# Nanobody substitutions against a Neisseria AhpC/TSA family antioxidant protein

The target is an AhpC/TSA family antioxidant protein from Neisseria: MMKKLMMLLAAVCAAQVPAADLQDWKSSKPQNFRALPGQVKVVNIWATWCAPCRKEMPAMSAWYQKQDKKKVSLVGVAIDKRESIGQFLQKTPVVYPVWHYSGNDSRAFMKTLGNQFGGVPYTVVYADKCDKRQNIAGEVNAAKLDEAVKAVRMQCKLG

The starting nanobody, the first parent: QVQLQESGGGLVQPGGSLRLSCSASGSTSRIKSMGWYRQALGKQRELVANIHNSGRTKYIDSVKGRFTISRDNAKNMVYLQMNSLKPEDTAVYFCNANVKTSPTSDATIQYWGQGTQVTVSS

In silico complex, binder last:
């Protein structure tokens, strides 16, 4: 039973996070990657103490404003204290949703997204019901995000 | 802040060898590990090899037995000795450092070099 469930999670929905403690950073309401409305989902893992993460955020925010929200969702998942996230976003707001990882094992969480070493920033781009994905270790910009979304759309036959 | 500079890339025939070097400068005392990634045209950047500050190493399966990662802590240098090179090893090779700056998390900040081209062709 566990082997079959783990295979299904890995093969069908690589961004499915078992027992994930994902919360909206502000309301603390539980969140689910499957509920994101875009066909292609961009999940960016970051932290307030991570200088290269902070450096890329304005470009990601501007990029997201230009996207068709039915085609693309972007979410920033912070590996950080909720209080730190709030303090940072008051000074440096973004236009995309920000979630808080509230669990106890951020390495295991990041491994489920393909992030073997737990390094930030890290971006995964994927679509539900498709086992193809784009994993980006390190900083992104608009061009890298466009390329990754295009690749997933082509590989997953989303048009 | 950690700055990384690669050298040693080039053109080599199949079966040949290259030694990549990476120097780290800046705030190097908190480096947890250093390594090499590669990115072939049209592909995602992938891990090649990593060396932890304890000396423990990791390699992807396709390079085991052919590539050796090593370091010189006194010089803040990491090396990748690449032997028995194959055309599929053609890629831009990036030096990487994982720096721990958070006392409460195992997550690291990754720093990257600019990359050095390795081309294996006849």
């Amino acid at each position: 039973m566990m082997k079959k469930l783990m295979m299904l999670l890995a093969a069908v929905c690589a961004a499915q996070v078992p027992a994930a403690d994902l919360q909206d950073w502000k309301s603390s309401k539980p969140q689910n990657f499957r509920a994101l409305p875009g066909q292609v989902k961009v999940v960016n893992i970051w932290a307030t103490w991570c200088a290269p993460c902070r450096k890329e955020m304005p470009a990601m925010s501007a990029w997201y404003q230009k996207q068709d929200k039915k085609k693309v969702s972007l979410v920033g998942v912070a590996i950080d204290k909720r209080e730190s996230i709030g303090q940072f976003l008051q000074k440096t707001p973004v236009v995309y949703p920000v979630w808080h990882y509230s669990g106890n094992d951020s390495r295991a969480f990041m491994k489920t997204l393909g992030n073997q070493f737990g390094g930030v920033p890290y971006t995964v781009v994927y679509a539900d019901k498709c086992d193809k994905r784009q994993n980006i270790a390190g900083e992104v910009n608009a061009a890298k995000l466009d390329e990754a979304v295009k690749a997933v759309r082509m590989q997953c036959k989303l048009g | 802040q950690v700055q990384l500079q690669e050298s040693g890339g080039g053109l080599v025939q199949p079966g040949g060898s290259l030694r990549l070097s990476c120097s780290a400068s800046g705030s190097t005392s908190r480096i947890k590990s250093m390594g090499w990634y590669r990115q072939a045209l049209g592909k995602q950047r992938e891990l090649v090899a990593n060396i932890h500050n304890s000396g423990r190493t990791k390699y992807i399966d396709s390079v085991k037995g052919r590539f050796t990662i090593s370091r010189d802590n006194a010089k803040n240098m990491v090396y990748l000795q690449m032997n028995s090179l194959k055309p599929e090893d053609t890629a831009v090779y990036f030096c990487n450092a994982n720096v721990k700056t958070s006392p409460t998390s195992d997550a690291t900040i990754q720093y990257w070099g600019q990359g050095t081209q390795v081309t294996v062709s006849s």

Every structure and every binding outcome below was computed; no laboratory affinity measurement backs any of them.

## Q to D at position 110

Numbering here runs sequentially along each chain. Q110 sits in the nanobody's CDR3, where it lay against the target's G119 and shared a backbone-to-backbone hydrogen bond with V120. The substitution swapped its neutral amide for a shorter, negatively charged acid.

It was predicted to be strongly deleterious, so the parent stayed as it was. The model could no longer place the mutant reliably, so there are no new contacts to read. A likely reason is that a charge is costly beside G119 and V120, which offer it no opposite charge.

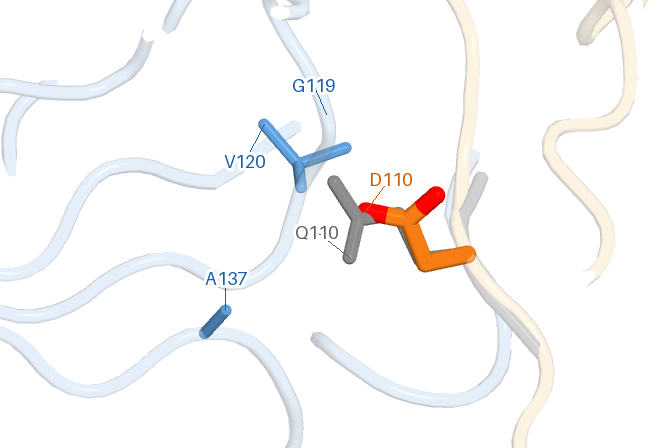
Q to D at position 110, laid onto the earlier design's pose: old side chain gray, new one orange, target residues G119, V120 and A137 blue. The close-ups each come from a single predicted structure, whose polar contacts are dashed; a bond that most other predictions lack is treated as absent in the text.

## S to D at position 105

S105, also in CDR3, made only light contact with the target's W49, I79 and S106. The substitution put a negative charge on this small polar residue.

Predicted affinity was far lower, and the parent was kept. Again no dependable placement came out of the model, so the contacts cannot explain the drop. One possibility is that the acid sits poorly near the largely nonpolar W49 and I79.

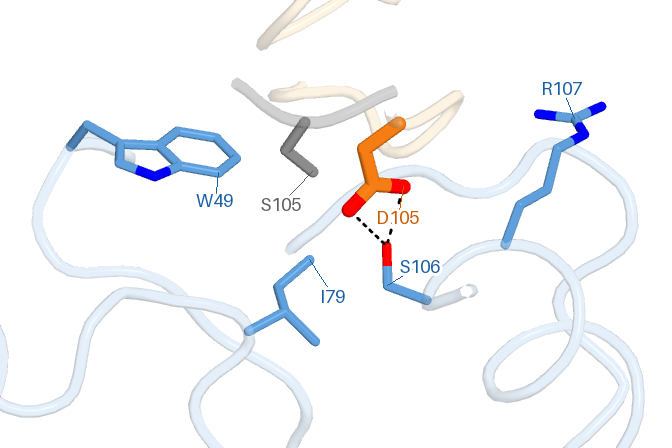
S to D at position 105, with target residues W49, I79, S106 and R107.

## I to L at position 109

I109 is a CDR3 residue that filled a nonpolar patch formed by the target's W49, C50 and P52. Leucine has the same atoms and the same greasiness, but it branches one carbon further from the backbone.

Even so, this was predicted to be very harmful, and the parent did not change. The mutant's position at the interface could not be modelled with confidence. Since size and polarity barely differ, the shape of the side chain is the likeliest culprit.

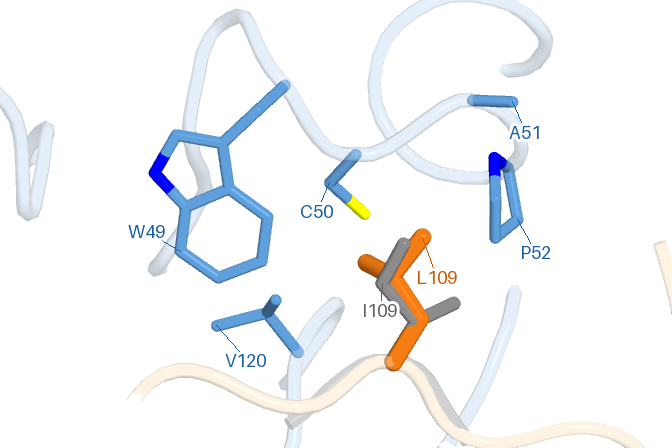
I to L at position 109, laid onto the earlier design's pose, with target residues W49, C50, A51, P52 and V120.

## S to D at position 102

S102 lies near the start of CDR3 and rested against the target's W49. Here too the substitution brought in an acid.

This one was predicted to be neutral, and the parent was retained. D102 stayed against W49 and added a hydrogen bond to it. Elsewhere, the binder's D106 gained hydrogen bonds to the target's S106 and to the backbone of R107. These extra bonds brought no predicted gain, perhaps because a charged group gives up favorable contact with water when it binds.

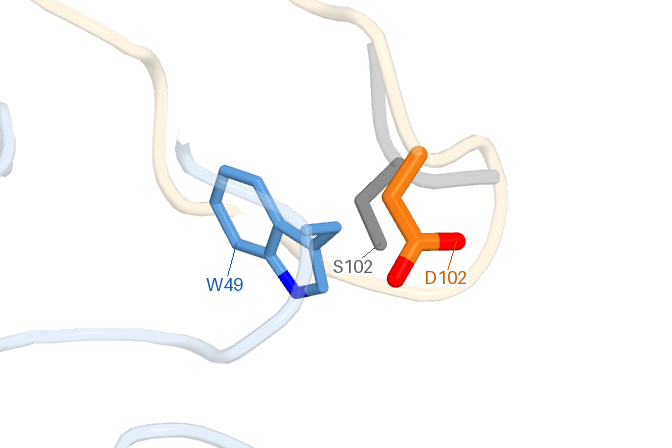
S to D at position 102, with target residue W49.

## K to R at position 32

K32 is in CDR1, and its positive charge sat close to the target's R107, which is also positive. Arginine keeps the charge on a longer, broader side chain.

The modelled interaction got stronger, and R32 was carried forward into the new parent. R32 had no lasting contact with the target, and Q44 in the framework lost its side-chain hydrogen bond to the backbone of N135. The gain may come from no longer holding two like charges together, though the contacts give only thin support for that.

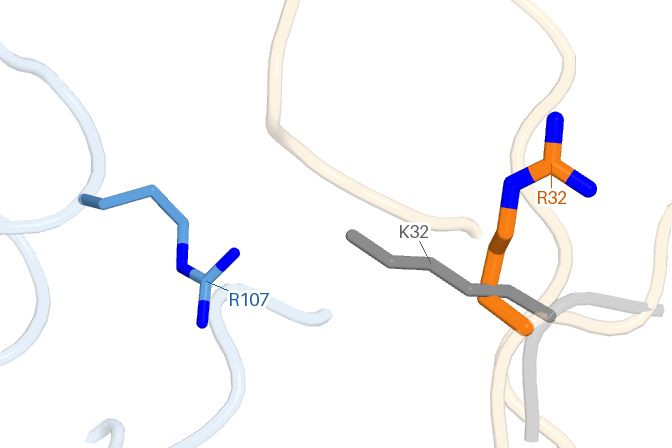
K to R at position 32, with target residue R107.

## K to V at position 58, T to I at position 101, Q to L at position 110

Three substitutions were made together. K58, in CDR2, lay along the target's F117; T101, in CDR3, had slight contact with W49; Q110 held G119 and its backbone bond to V120. All three became nonpolar.

Predicted affinity decreased, and the parent carrying R32 was kept. V58 retained only a faint touch on the target's Q116, while I101 settled against W49. L110 kept the backbone bond and reached G119, V120 and A137. The side chains of Q44 and N98 gained hydrogen bonds to the backbones of N135 and F117, but T108 lost its backbone bond with G118. Any of the three changes could be to blame, and this mutant cannot say which.

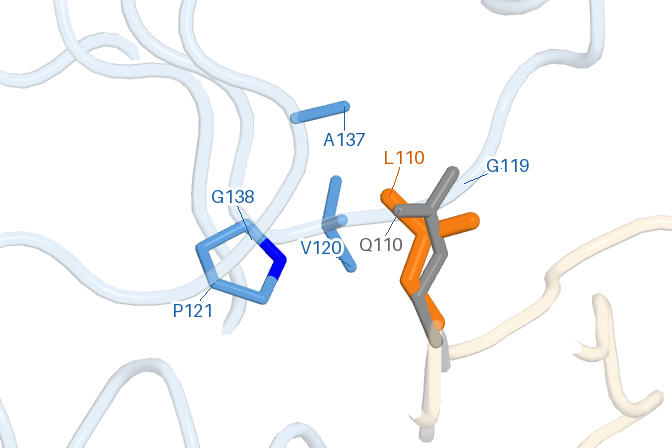
Q to L at position 110, with target residues G119, V120, P121, A137 and G138.

## S to D at position 105, second test

The same substitution was made on the parent with R32. S105 was still only lightly in touch with W49 and I79.

Once more it was predicted to be highly deleterious, and the parent stood. The model again failed to settle on a trustworthy placement. The change at position 32 had not made the acid acceptable, which fits the idea that a charge is unwelcome near W49 and I79 in this context.

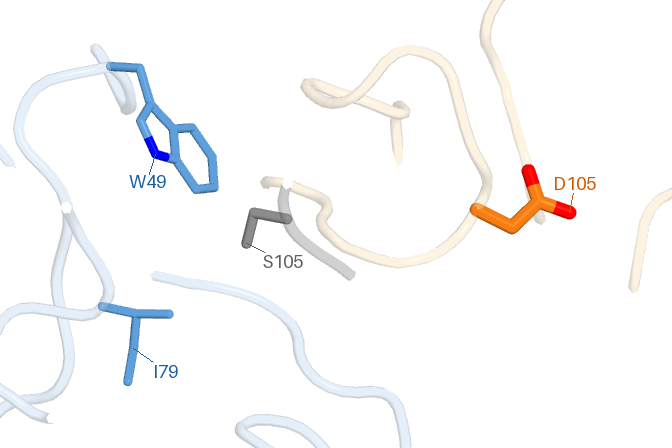
S to D at position 105, laid onto the earlier design's pose, with target residues W49 and I79.

## T to Y at position 108

T108, in CDR3, met the target through its backbone alone, hydrogen-bonding with the backbones of G118 and V120. Tyrosine replaces its small side chain with a large aromatic ring.

Predicted affinity was far higher, and Y108 joined R32 in the new parent. Both backbone bonds survived, and the new side chain lay against F117. N98 and Q110 also came into contact with F117, and Y111 with P52. In exchange, L47 and N50 let go of F117, and W112 let go of G138. The likely benefit is the aromatic contact with F117, gained without giving up the backbone bonds.

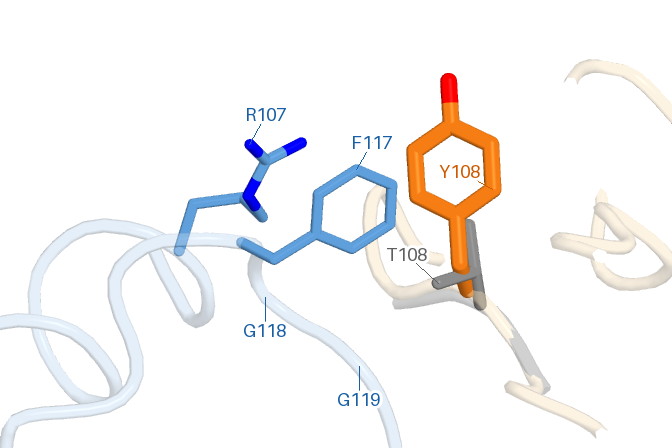
T to Y at position 108, with target residues R107, F117, G118 and G119.

## Y to A at position 111

Y111, near the end of CDR3, now rested against the target's P52. Alanine cuts the side chain back to a single carbon.

This was predicted to be severely harmful, so Y111 stayed. A111 had no stable contact with the target. L47 and N50 returned to F117, while N98 and Q110 left it. The simplest inference is that the large aromatic side chain supplied contact with P52 that alanine is too small to replace.

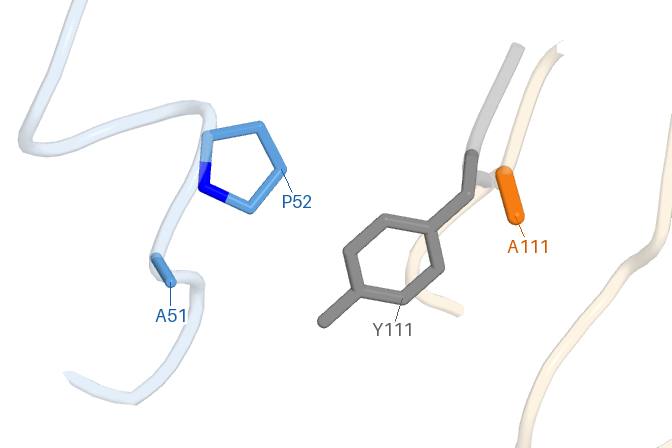
Y to A at position 111, with target residues A51 and P52.

## Q to L at position 110, by itself

In the current parent, Q110 touched F117 and G119 and kept its backbone bond with V120. Leucine was now tried without companions.

The modelled interaction got much weaker, and the parent was unchanged. The contact list does not show why: L110 kept everything Q110 had and added V120. Y37 reached F117, and the side chain of W112 gained a hydrogen bond to the backbone of A137; only N98's contact with F117 was lost. Perhaps a neutral polar group is needed here, which would also fit the failure of the charged aspartate.

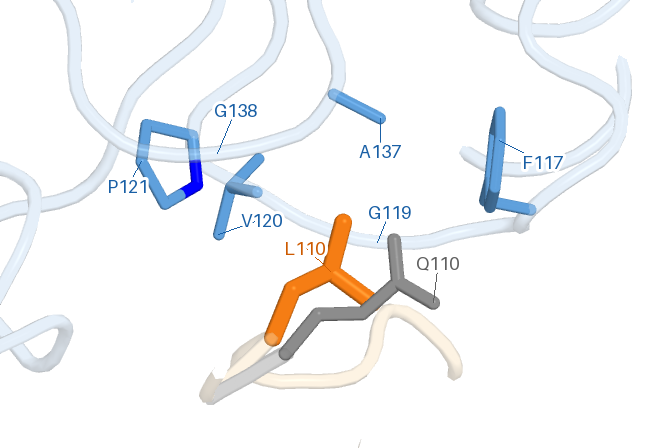
Q to L at position 110, with target residues F117, G119, V120, P121, A137 and G138.

## S to D at position 105, third test

With Y108 present, S105 rested more firmly against W49. The acid was tried there again.

This time the substitution was predicted to be harmless but no improvement, so S105 remained in the parent. D105 kept the contact with W49. The binder's D106 moved from the target's R107 to S106, A107 reached V120, and S102 lost W49. The penalty therefore depends on the rest of the loop; Y108 may hold CDR3 well enough to tolerate the charge.

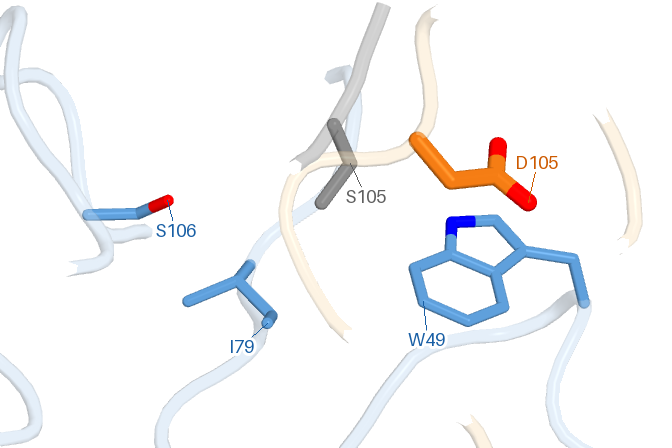
S to D at position 105, with target residues W49, I79 and S106.

## S to H at position 105, D to Q at position 106, I to V at position 109

These three CDR3 substitutions came together. S105 touched W49. The binder's D106 lay against the target's R107, but close to the like-charged D105 of the target. I109 filled the patch of W49, C50 and P52.

Predicted affinity increased, and all three entered the new parent. H105 stayed on W49, and V109 kept all three of its partners. Q106 lay against I79 and S106, with its backbone hydrogen-bonded to S106. A107 gained V120, while S102 lost W49. Removing the acid near the target's D105 may have helped, but the credit cannot be divided among the three.

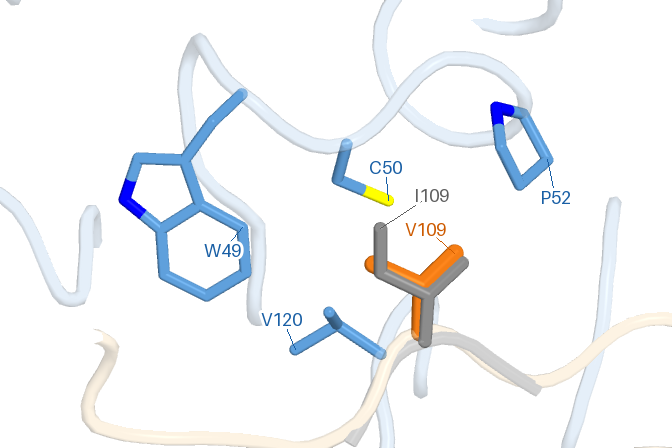
I to V at position 109, with target residues W49, C50, P52 and V120.

## Q to S at position 106

The binder's Q106 was now in contact with the target's I79 and S106, including the bond from its backbone. Serine is smaller but still polar and uncharged.

Predicted affinity was essentially unchanged, and Q106 was kept. The new serine made a side-chain hydrogen bond to the target's S106 but lost I79, while Q1 came to rest against A51. An uncharged polar residue seems to be enough here, whatever its size.

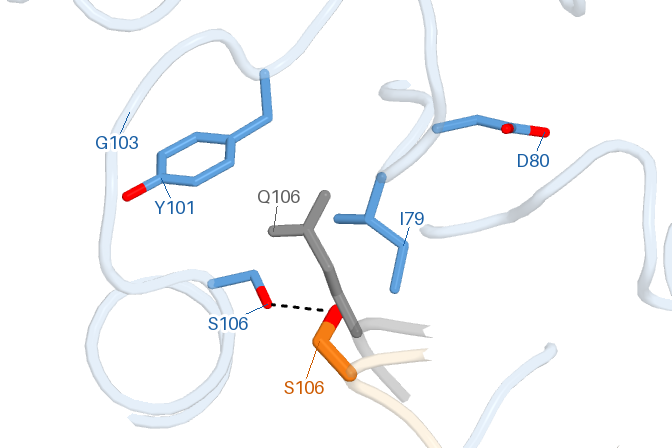
Q to S at position 106, with target residues I79, D80, Y101, G103 and S106.

## V to N at position 109

V109 occupied the nonpolar patch of W49, C50 and P52. Asparagine is of similar size but carries a polar amide.

It was predicted to be strongly deleterious, and V109 stayed. N109 held on to W49 only, and Y111 lost P52 as well. New contacts from N50 to F117 and from A107 to W49 did not make up for this. A polar group is probably a poor match for so nonpolar a patch.

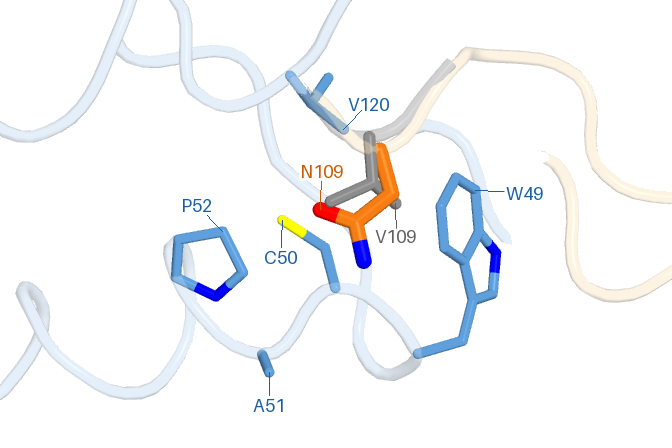
V to N at position 109, with target residues W49, C50, A51, P52 and V120.

## N to D at position 98, Y to F at position 108, Y to S at position 111

N98 and Y108 both touched F117, Y108 also held its backbone bonds with G118 and V120, and Y111 covered P52. All three were replaced at once.

Predicted affinity was much lower, and the parent was retained. No reliable placement emerged for the mutant. Losing the bulk of Y111 may well have contributed, given the alanine result, but the effects of D98 and F108 remain unknown.

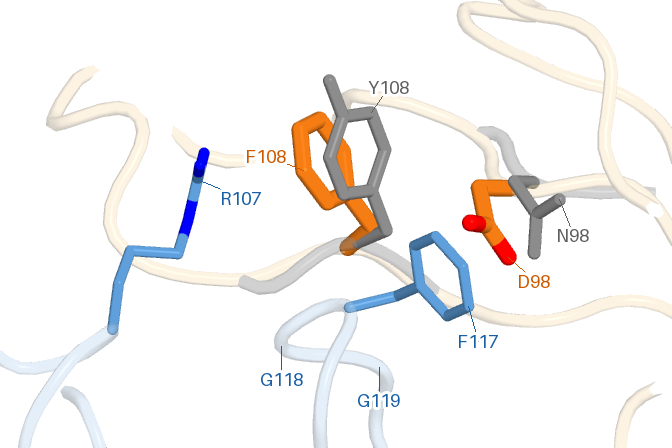
Y to F at position 108 and N to D at position 98, with target residues R107, F117, G118 and G119.

## S to T at position 33, N to R at position 98, Y to N at position 108

S33, in CDR1, was only just in reach of F117, which N98 and Y108 contacted more fully. Again the three substitutions were made together.

The result was predicted to be very harmful, and the parent did not change. T33 and R98 had no lasting target contact, and N108 kept only its backbone bond with V120. W112 gained F117, but Q44 lost its side-chain hydrogen bonds to the backbones of R133 and N135, and Q106 lost I79. The missing aromatic ring at 108 is a plausible cause, though not an isolated one.

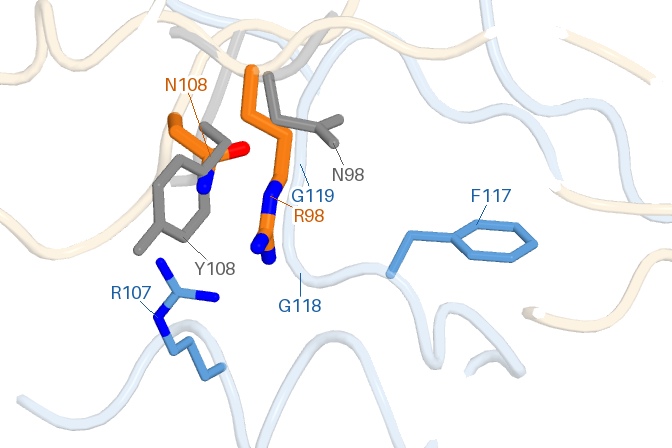
Y to N at position 108 and N to R at position 98, with target residues R107, F117, G118 and G119.

## The best design

The best design was the parent carrying R32, H105, Q106, Y108 and V109, with predicted affinity far higher than the starting nanobody's: QVQLQESGGGLVQPGGSLRLSCSASGSTSRIRSMGWYRQALGKQRELVANIHNSGRTKYIDSVKGRFTISRDNAKNMVYLQMNSLKPEDTAVYFCNANVKTSPTHQAYVQYWGQGTQVTVSS

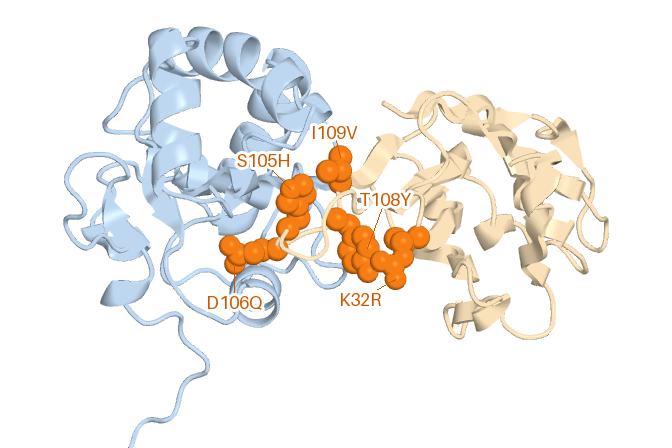
The whole final complex, with the target pale blue, the binder pale orange and the side chains that differ from the start shown as orange spheres.

## What this target wants from a binder

The predictions favor a CDR3 that covers two nonpolar areas of the target while its backbone bonds with G118 and V120. At position 108, they favor tyrosine against F117. Asparagine and phenylalanine there appeared only in failed combinations, so neither has been judged alone.

Position 109 faces W49, C50 and P52 and calls for a nonpolar side chain branched next to the backbone. Isoleucine and valine both served, though valine was never tested alone; leucine and asparagine were predicted to be very harmful. Next to it, position 111 needs bulk against P52: tyrosine worked, and alanine did not.

Position 110 favors glutamine. Both the charged aspartate and the nonpolar leucine were predicted to cost a great deal, even though leucine kept the visible contacts.

The edge of the loop is more forgiving. At 106, glutamine and serine were predicted to be equivalent, and an uncharged residue looks sensible near the target's D105. At 105, aspartate was harmful until Y108 was in place, so serine, or histidine as in the final design, is the safer choice. At 102, aspartate changed nothing.

Outside CDR3, arginine is favored over lysine at 32, for reasons that remain unclear. The framework's Q44 is worth keeping for its hydrogen bonds to the backbones of R133 and N135, although it was never itself varied. Above all, the predictions advise against putting polar or charged groups into the W49, C50 and P52 patch, and against trimming the aromatic side chain that covers P52.